# Shaping a minibinder against an archaeal lipoate–protein ligase

Our target is an archaeal lipoate–protein ligase, or possibly one domain of it. The site combines strands bearing hydrophobic side chains and lysines, a short loop, and a glutamate-rich helix.

Here is the target: MRSQSVYKVPQGKLLKISVEYNKRNNVIKNIWITGDFFAYPEETIELIEKKLRNTVIDQEQLLEKIRSVITEYHIQFIGVDAEGLTKGILMCKL

And here is our starting minibinder, 63 residues long: NPNKLKKYYAELFLQDPNDPDVFIWLMESIVEAYSSKEAIGFEKEFAKLLGLPDADVTVRRIQ

In silico complex, binder last:
Amino acid sequence: MRSQSVYKVPQGKLLKISVEYNKRNNVIKNIWITGDFFAYPEETIELIEKKLRNTVIDQEQLLEKIRSVITEYHIQFIGVDAEGLTKGILMCKL
Amino acid sequence: NPNKLKKYYAELFLQDPNDPDVFIWLMESIVEAYSSKEAIGFEKEFAKLLGLPDADVTVRRIQ
């Protein structure tokens, strides 16, 4: 199953999320995150995408996973946060 | 490497003036830049040249 969402986060940045997931168990197969926000180090966007593979599309599980990756890899976001990314992923199932 | 020229997949969107929750896809491109900030800047300038100064940009590094 492939789906995408496009929305402005509360910080005013545009976020586009594309997800491929197994609709039987709502598990992410692949995810692509694009936007006009910034991440430092910049390569950590690809890292987050990779770390989200095999995660269930569920608010609490997504938020916990994203927050843990941000903390472990010392990712600095400007213009988006873990809640904004989580909402963007959940919107792919609307 | 911050000194490395990178490739970015860029997309332009126009927010629907009648529905702020709707974004109309306009185009896609590949942009070479040293950072996502620079890539966004290039695409915003390109949008101005197209007569679309209010277009929104998304970028994603693809190397």

At the outset, the binder's third strand pairs with the target through a backbone hydrogen bond from V59 to target G35. Binder F13, F23, D56 and T58 gather around target L14, while the binder's helix meets target D36, F38 and E42.

Every structure and outcome here is computed, with nothing measured in a lab. Each trial mutates the best design so far, which we call the reference, and is judged against it.

## Trial 1

We begin with I40->L + D56->K, which is predicted to be harmful. Binder I40 rests on target D36 and F38, and binder D56 forms a salt bridge with target K8. The variant cannot be placed reliably. Repulsion between the lysines is plausible, but either mutation could be responsible.

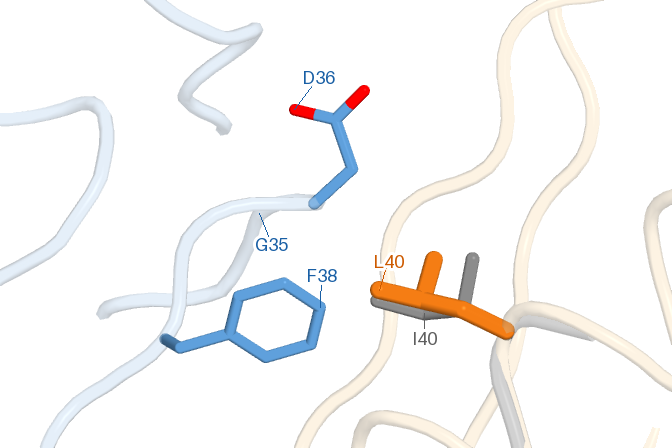
I40->L near target G35, D36 and F38, with the old side chain gray, the new one orange and the target blue. The close-ups each come from a single predicted structure, whose polar contacts are dashed; the discussion ignores those that don't recur across predictions.

## Trial 2

V57->I is predicted to be harmless, and the reference stays. This third-strand valine only grazes target G35 and D36, and isoleucine adds just a brush with target L14.

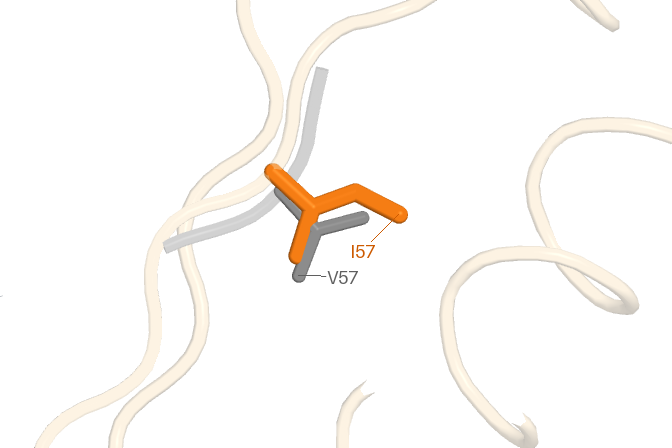
V57->I, with no target residue close enough to draw.

## Trial 3

Next door, T58->H is predicted to be very harmful. Threonine nestles against target L14, T34 and G35, whereas histidine leaves no trustworthy arrangement of the complex. Its ring may be too bulky so near the paired backbones.

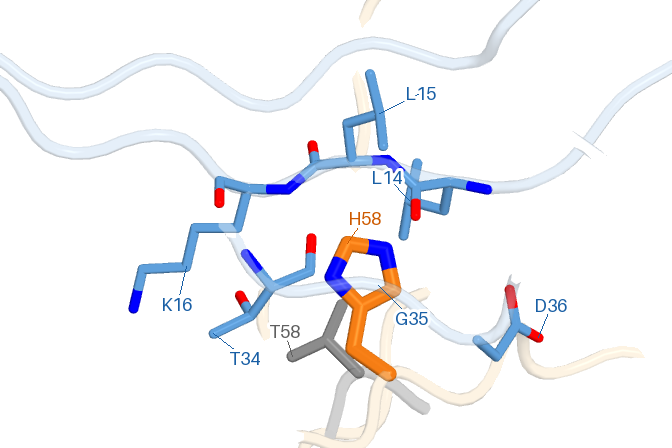
T58->H among target L14, K16, T34 and G35.

## Trial 4

In the binder's helix, S36->R is predicted to be helpful. Serine hydrogen-bonds to target E42 through both backbone and side chain. Arginine keeps the backbone bond, lies against target E42 and I45, and reaches the backbone of target G35 and F37 with new hydrogen bonds. Its long stem and polar tip both seem useful.

Elsewhere, binder F13 gains packing with target K16 and binder K44 a salt bridge to target D36, while binder Y8 loses its packing against E42. This becomes our reference.

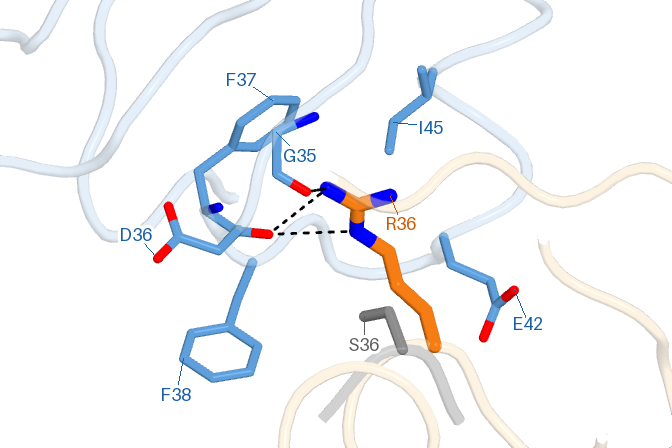
S36->R beside target G35, F37, E42 and I45.

## Trial 5

I40->L + V59->T is predicted to be very harmful. Leucine preserves the contacts with target D36 and F38. Threonine keeps the pairing with target G35 and even adds a hydrogen bond there, so the contacts don't explain the loss.

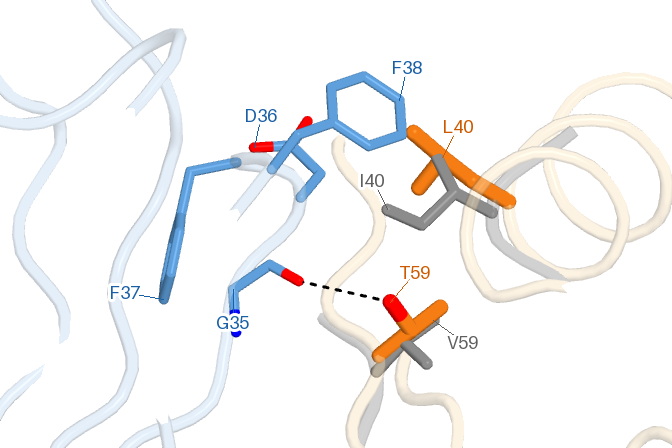
I40->L + V59->T with target G35, D36, F37 and F38.

## Trial 6

The charge reversal E43->R is predicted to be harmful. Neither side chain at this binder helix position touches the target consistently, and binder V57 gains a backbone bond to target D36. The cause remains unclear.

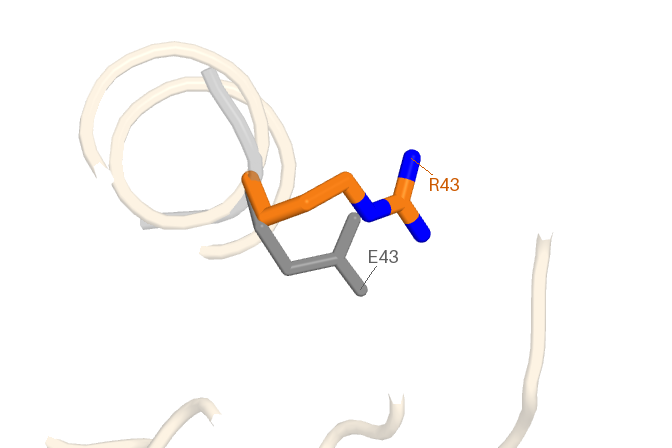
Binder E43->R, with no target residue within drawing distance.

## Trial 7

D56->Q is predicted to be harmless, leaving the reference in place. Glutamine gives up the salt bridge to target K8 and only skims K8 and target L14. Apparently that bridge is dispensable.

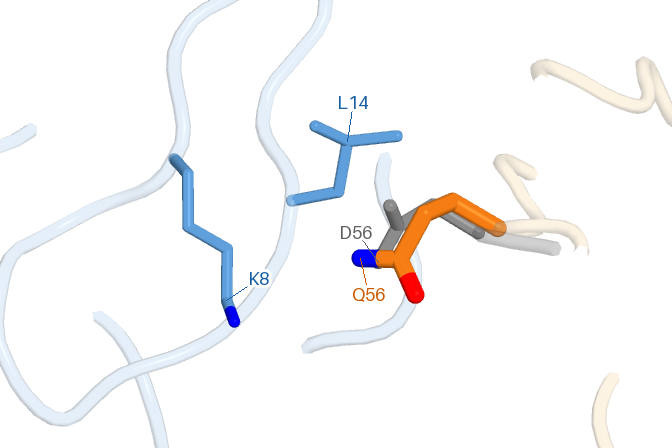
D56->Q next to target K8 and L14.

## Trial 8

Together, F23->Y + V59->T are predicted to be very harmful. On the second strand, tyrosine covers target V6, K8 and L14 as phenylalanine does. Threonine again adds its bond to target G35, and binder V57 pairs with target D36. Suspicion falls on the recurring threonine, although the contacts reveal no defect.

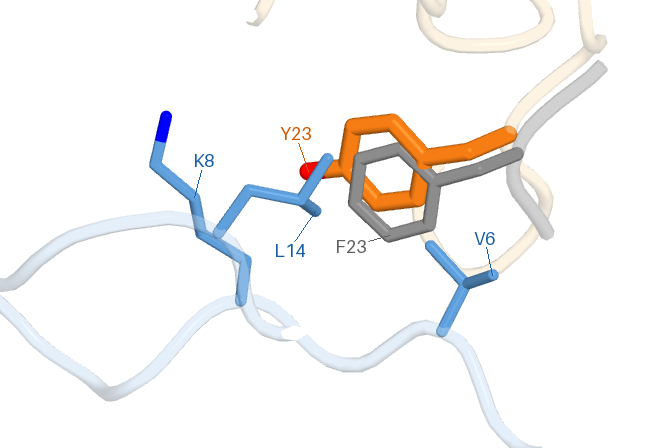
F23->Y facing target V6, K8 and L14.

## Trial 9

L14->T + V59->T is also predicted to be very harmful. The binder's own position 14, on its first strand, has no lasting target contact either way. The extra bonds to target G35 and D36 return, while binder F13 loses target K16.

All three pairs containing V59->T fare badly, perhaps because a hydroxyl sits poorly where valine offers a methyl. We haven't seen it alone, so that remains an inference.

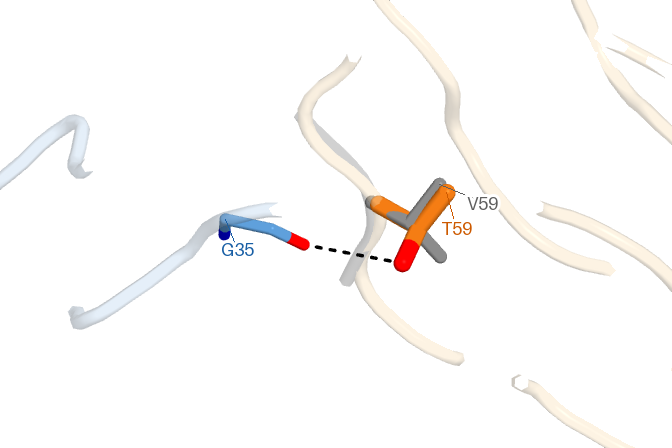
V59->T alongside target G35.

## Trial 10

S35->K is predicted to be severely harmful. Serine, in the loop before the binder's helix, lightly touches target E42. Lysine might seem a natural partner for that acid, yet the binder's placement becomes uncertain. Perhaps the turn needs a small residue.

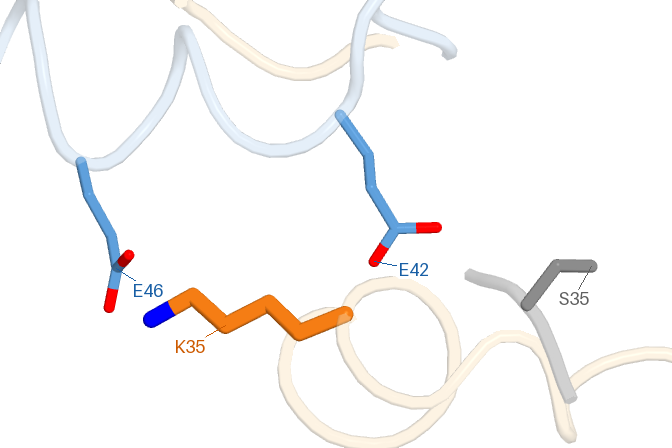
S35->K, overlaid on the earlier design's pose, near target E42 and E46.

## Trial 11

Within the helix, I40->Y is predicted to be very harmful. Isoleucine fits against target D36 and F38, but with tyrosine no convincing complex emerges. There may be too little room for the ring.

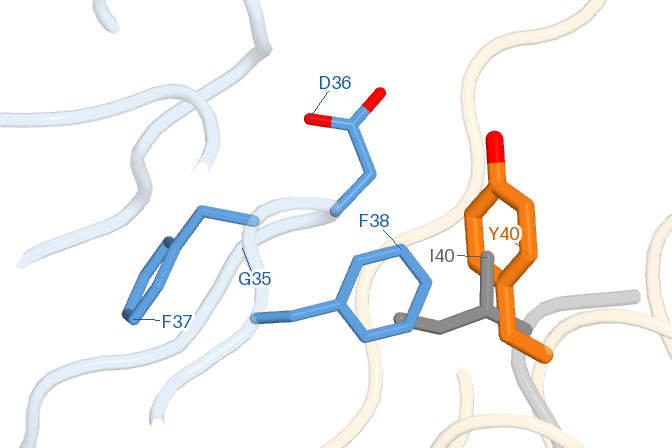
I40->Y by target G35, D36, F37 and F38.

## Trial 12

K37->F + D56->W is predicted to be helpful, and both mutations enter the reference. Tryptophan trades the salt bridge for packing against target K8 and keeps contact with target L14. In the binder's helix, phenylalanine touches target F38 less than lysine does, and I40 loses its packing there.

A broad ring lying on leucine and lysine's hydrocarbon stem is an attractive explanation, but we can't credit either mutation separately.

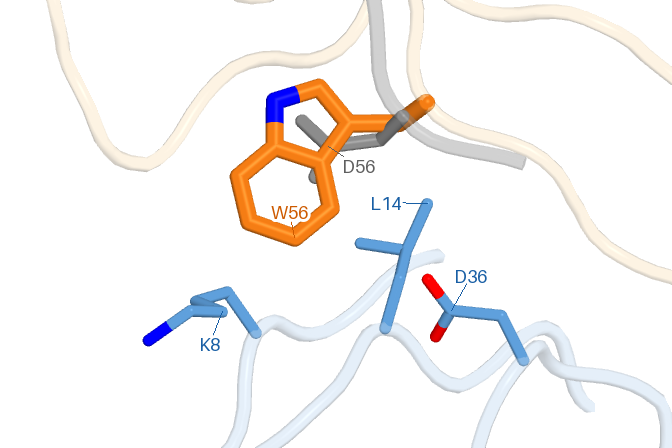
D56->W with target K8, L14 and D36.

## Trial 13

V59->I is predicted to be harmless, so we keep valine. The backbone bond to target G35 persists, consistent with this position accepting branched, nonpolar side chains.

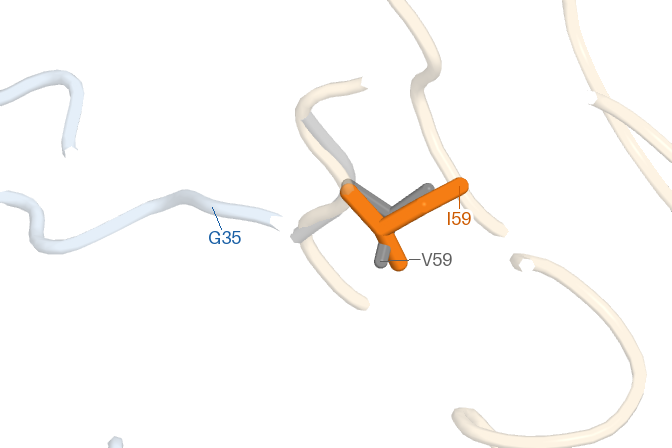
V59->I opposite target G35.

## Trial 14

The pair E11->Q + R36->I is predicted to be very harmful. On the first strand, glutamine turns a salt bridge with target K16 into a hydrogen bond. Isoleucine touches target F38 but abandons arginine's network with target G35, F37, E42 and I45. Binder Y9 gains target W32, and binder K44 loses its bridge to target D36. Both mutations may contribute.

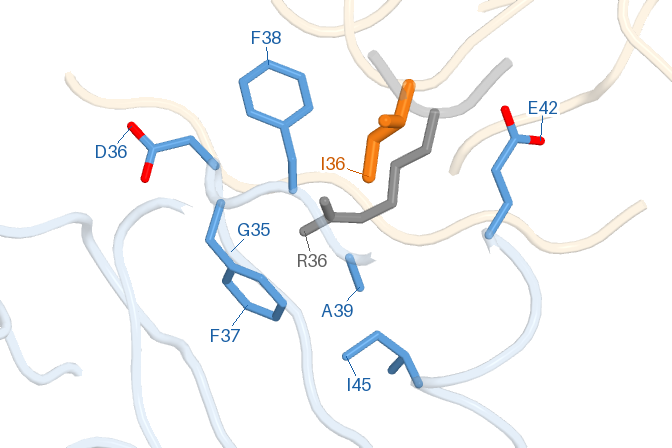
R36->I amid target G35, F37, F38, E42 and I45.

## Trial 15

Binder F37->I is predicted to be harmless, and phenylalanine stays. Both residues merely brush target F38, suggesting that the ring itself matters little.

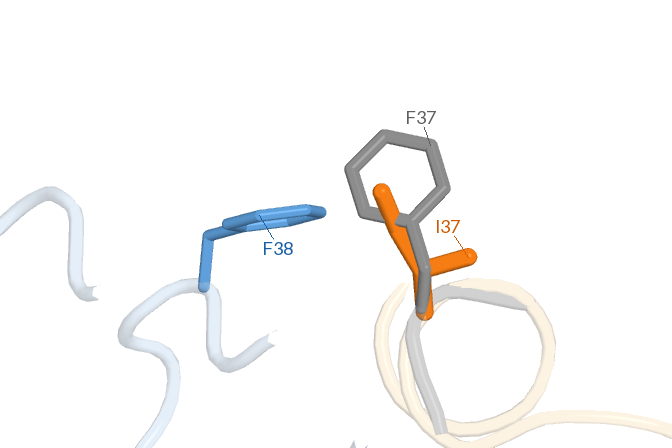
Binder F37->I near target F38.

## Trial 16

T58->V is predicted to be helpful and gives us a new reference. Valine meets the same target residues, L14, T34 and G35, although binder K44 loses its bridge to target D36. Swapping hydroxyl for methyl preserves the shape and probably suits this snug spot beside leucine.

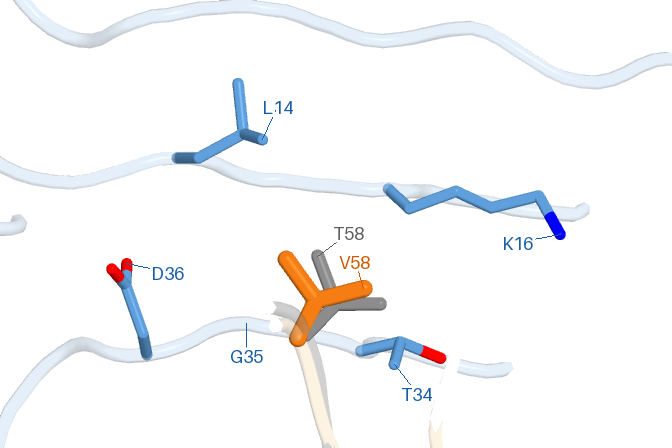
T58->V against target L14, T34 and G35.

## Trial 17

R36->G is predicted to be very harmful. Glycine retains only the backbone bond to target E42. Binder F37 and I40 now settle on target F38, and binder R60 bridges to target E49, but these gains apparently cannot replace arginine's side chain.

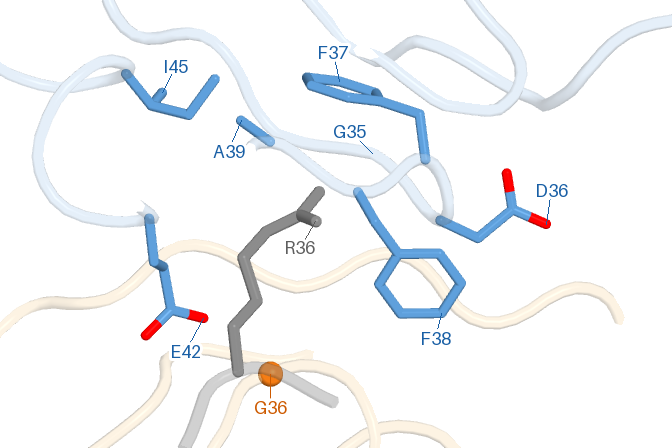
R36->G with target G35, F37, E42 and I45.

## Trial 18

Y8->L + V58->T is predicted to be strongly harmful. On the first strand, leucine loses tyrosine's hydrogen bond to target E42, and binder R36 stops packing there. Threonine keeps valine's contacts but undoes a helpful mutation, so the cost is probably shared. Renewed contacts from binder F37 to target F38 and binder K44 to target D36 don't compensate.

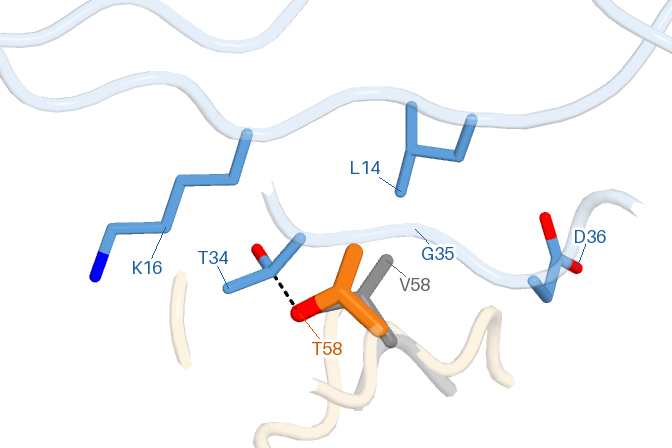
V58->T beside target L14, T34 and G35.

## Trial 19

R36->M is predicted to be very harmful. Methionine preserves the packing against target E42 and I45 and the backbone bond to E42, and binder R60 gains a bridge to target E49. What disappears is the hydrogen bonding to target G35 and F37, along with packing on F37. This points to arginine's tip as the missing piece.

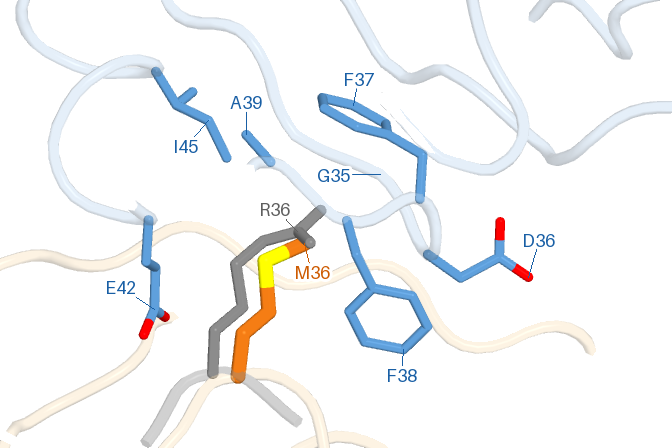
R36->M among target G35, F37, E42 and I45.

## What this target wants

Our best design comes from trial 16. It carries S36->R + K37->F + D56->W + T58->V and is predicted to be far better than the start, with a confidently modelled interface.

Here is its sequence: NPNKLKKYYAELFLQDPNDPDVFIWLMESIVEAYSRFEAIGFEKEFAKLLGLPDAWVVVRRIQ

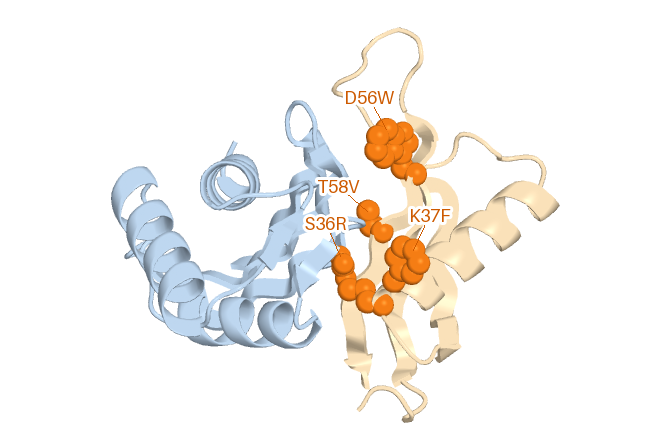
The final complex, with the target pale blue, the binder pale orange and the changed side chains as orange spheres.

The predictions favor a binder strand paired with target G35, carrying compact, nonpolar valine at 58 and valine or isoleucine at 59. Beside it, binder F13, F23 and W56 cover the patch formed by target V6, K8 and L14, though tryptophan's benefit is seen only together with K37->F.

In the binder's helix, they favor arginine at 36, which both packs and hydrogen-bonds to the target's backbone. Isoleucine serves at 40, while 37 accepts phenylalanine or isoleucine. Polar links complete the modelled interface: binder Y8 to target E42, binder E11 to target K16, and binder R61 to target E43.

On the binder, the predictions discourage replacing R36, putting bulky rings at 40 or 58, and introducing lysine at 35 or arginine at 43. Threonine at 59 and lysine at 56 are suspect too, on the evidence of paired mutations alone.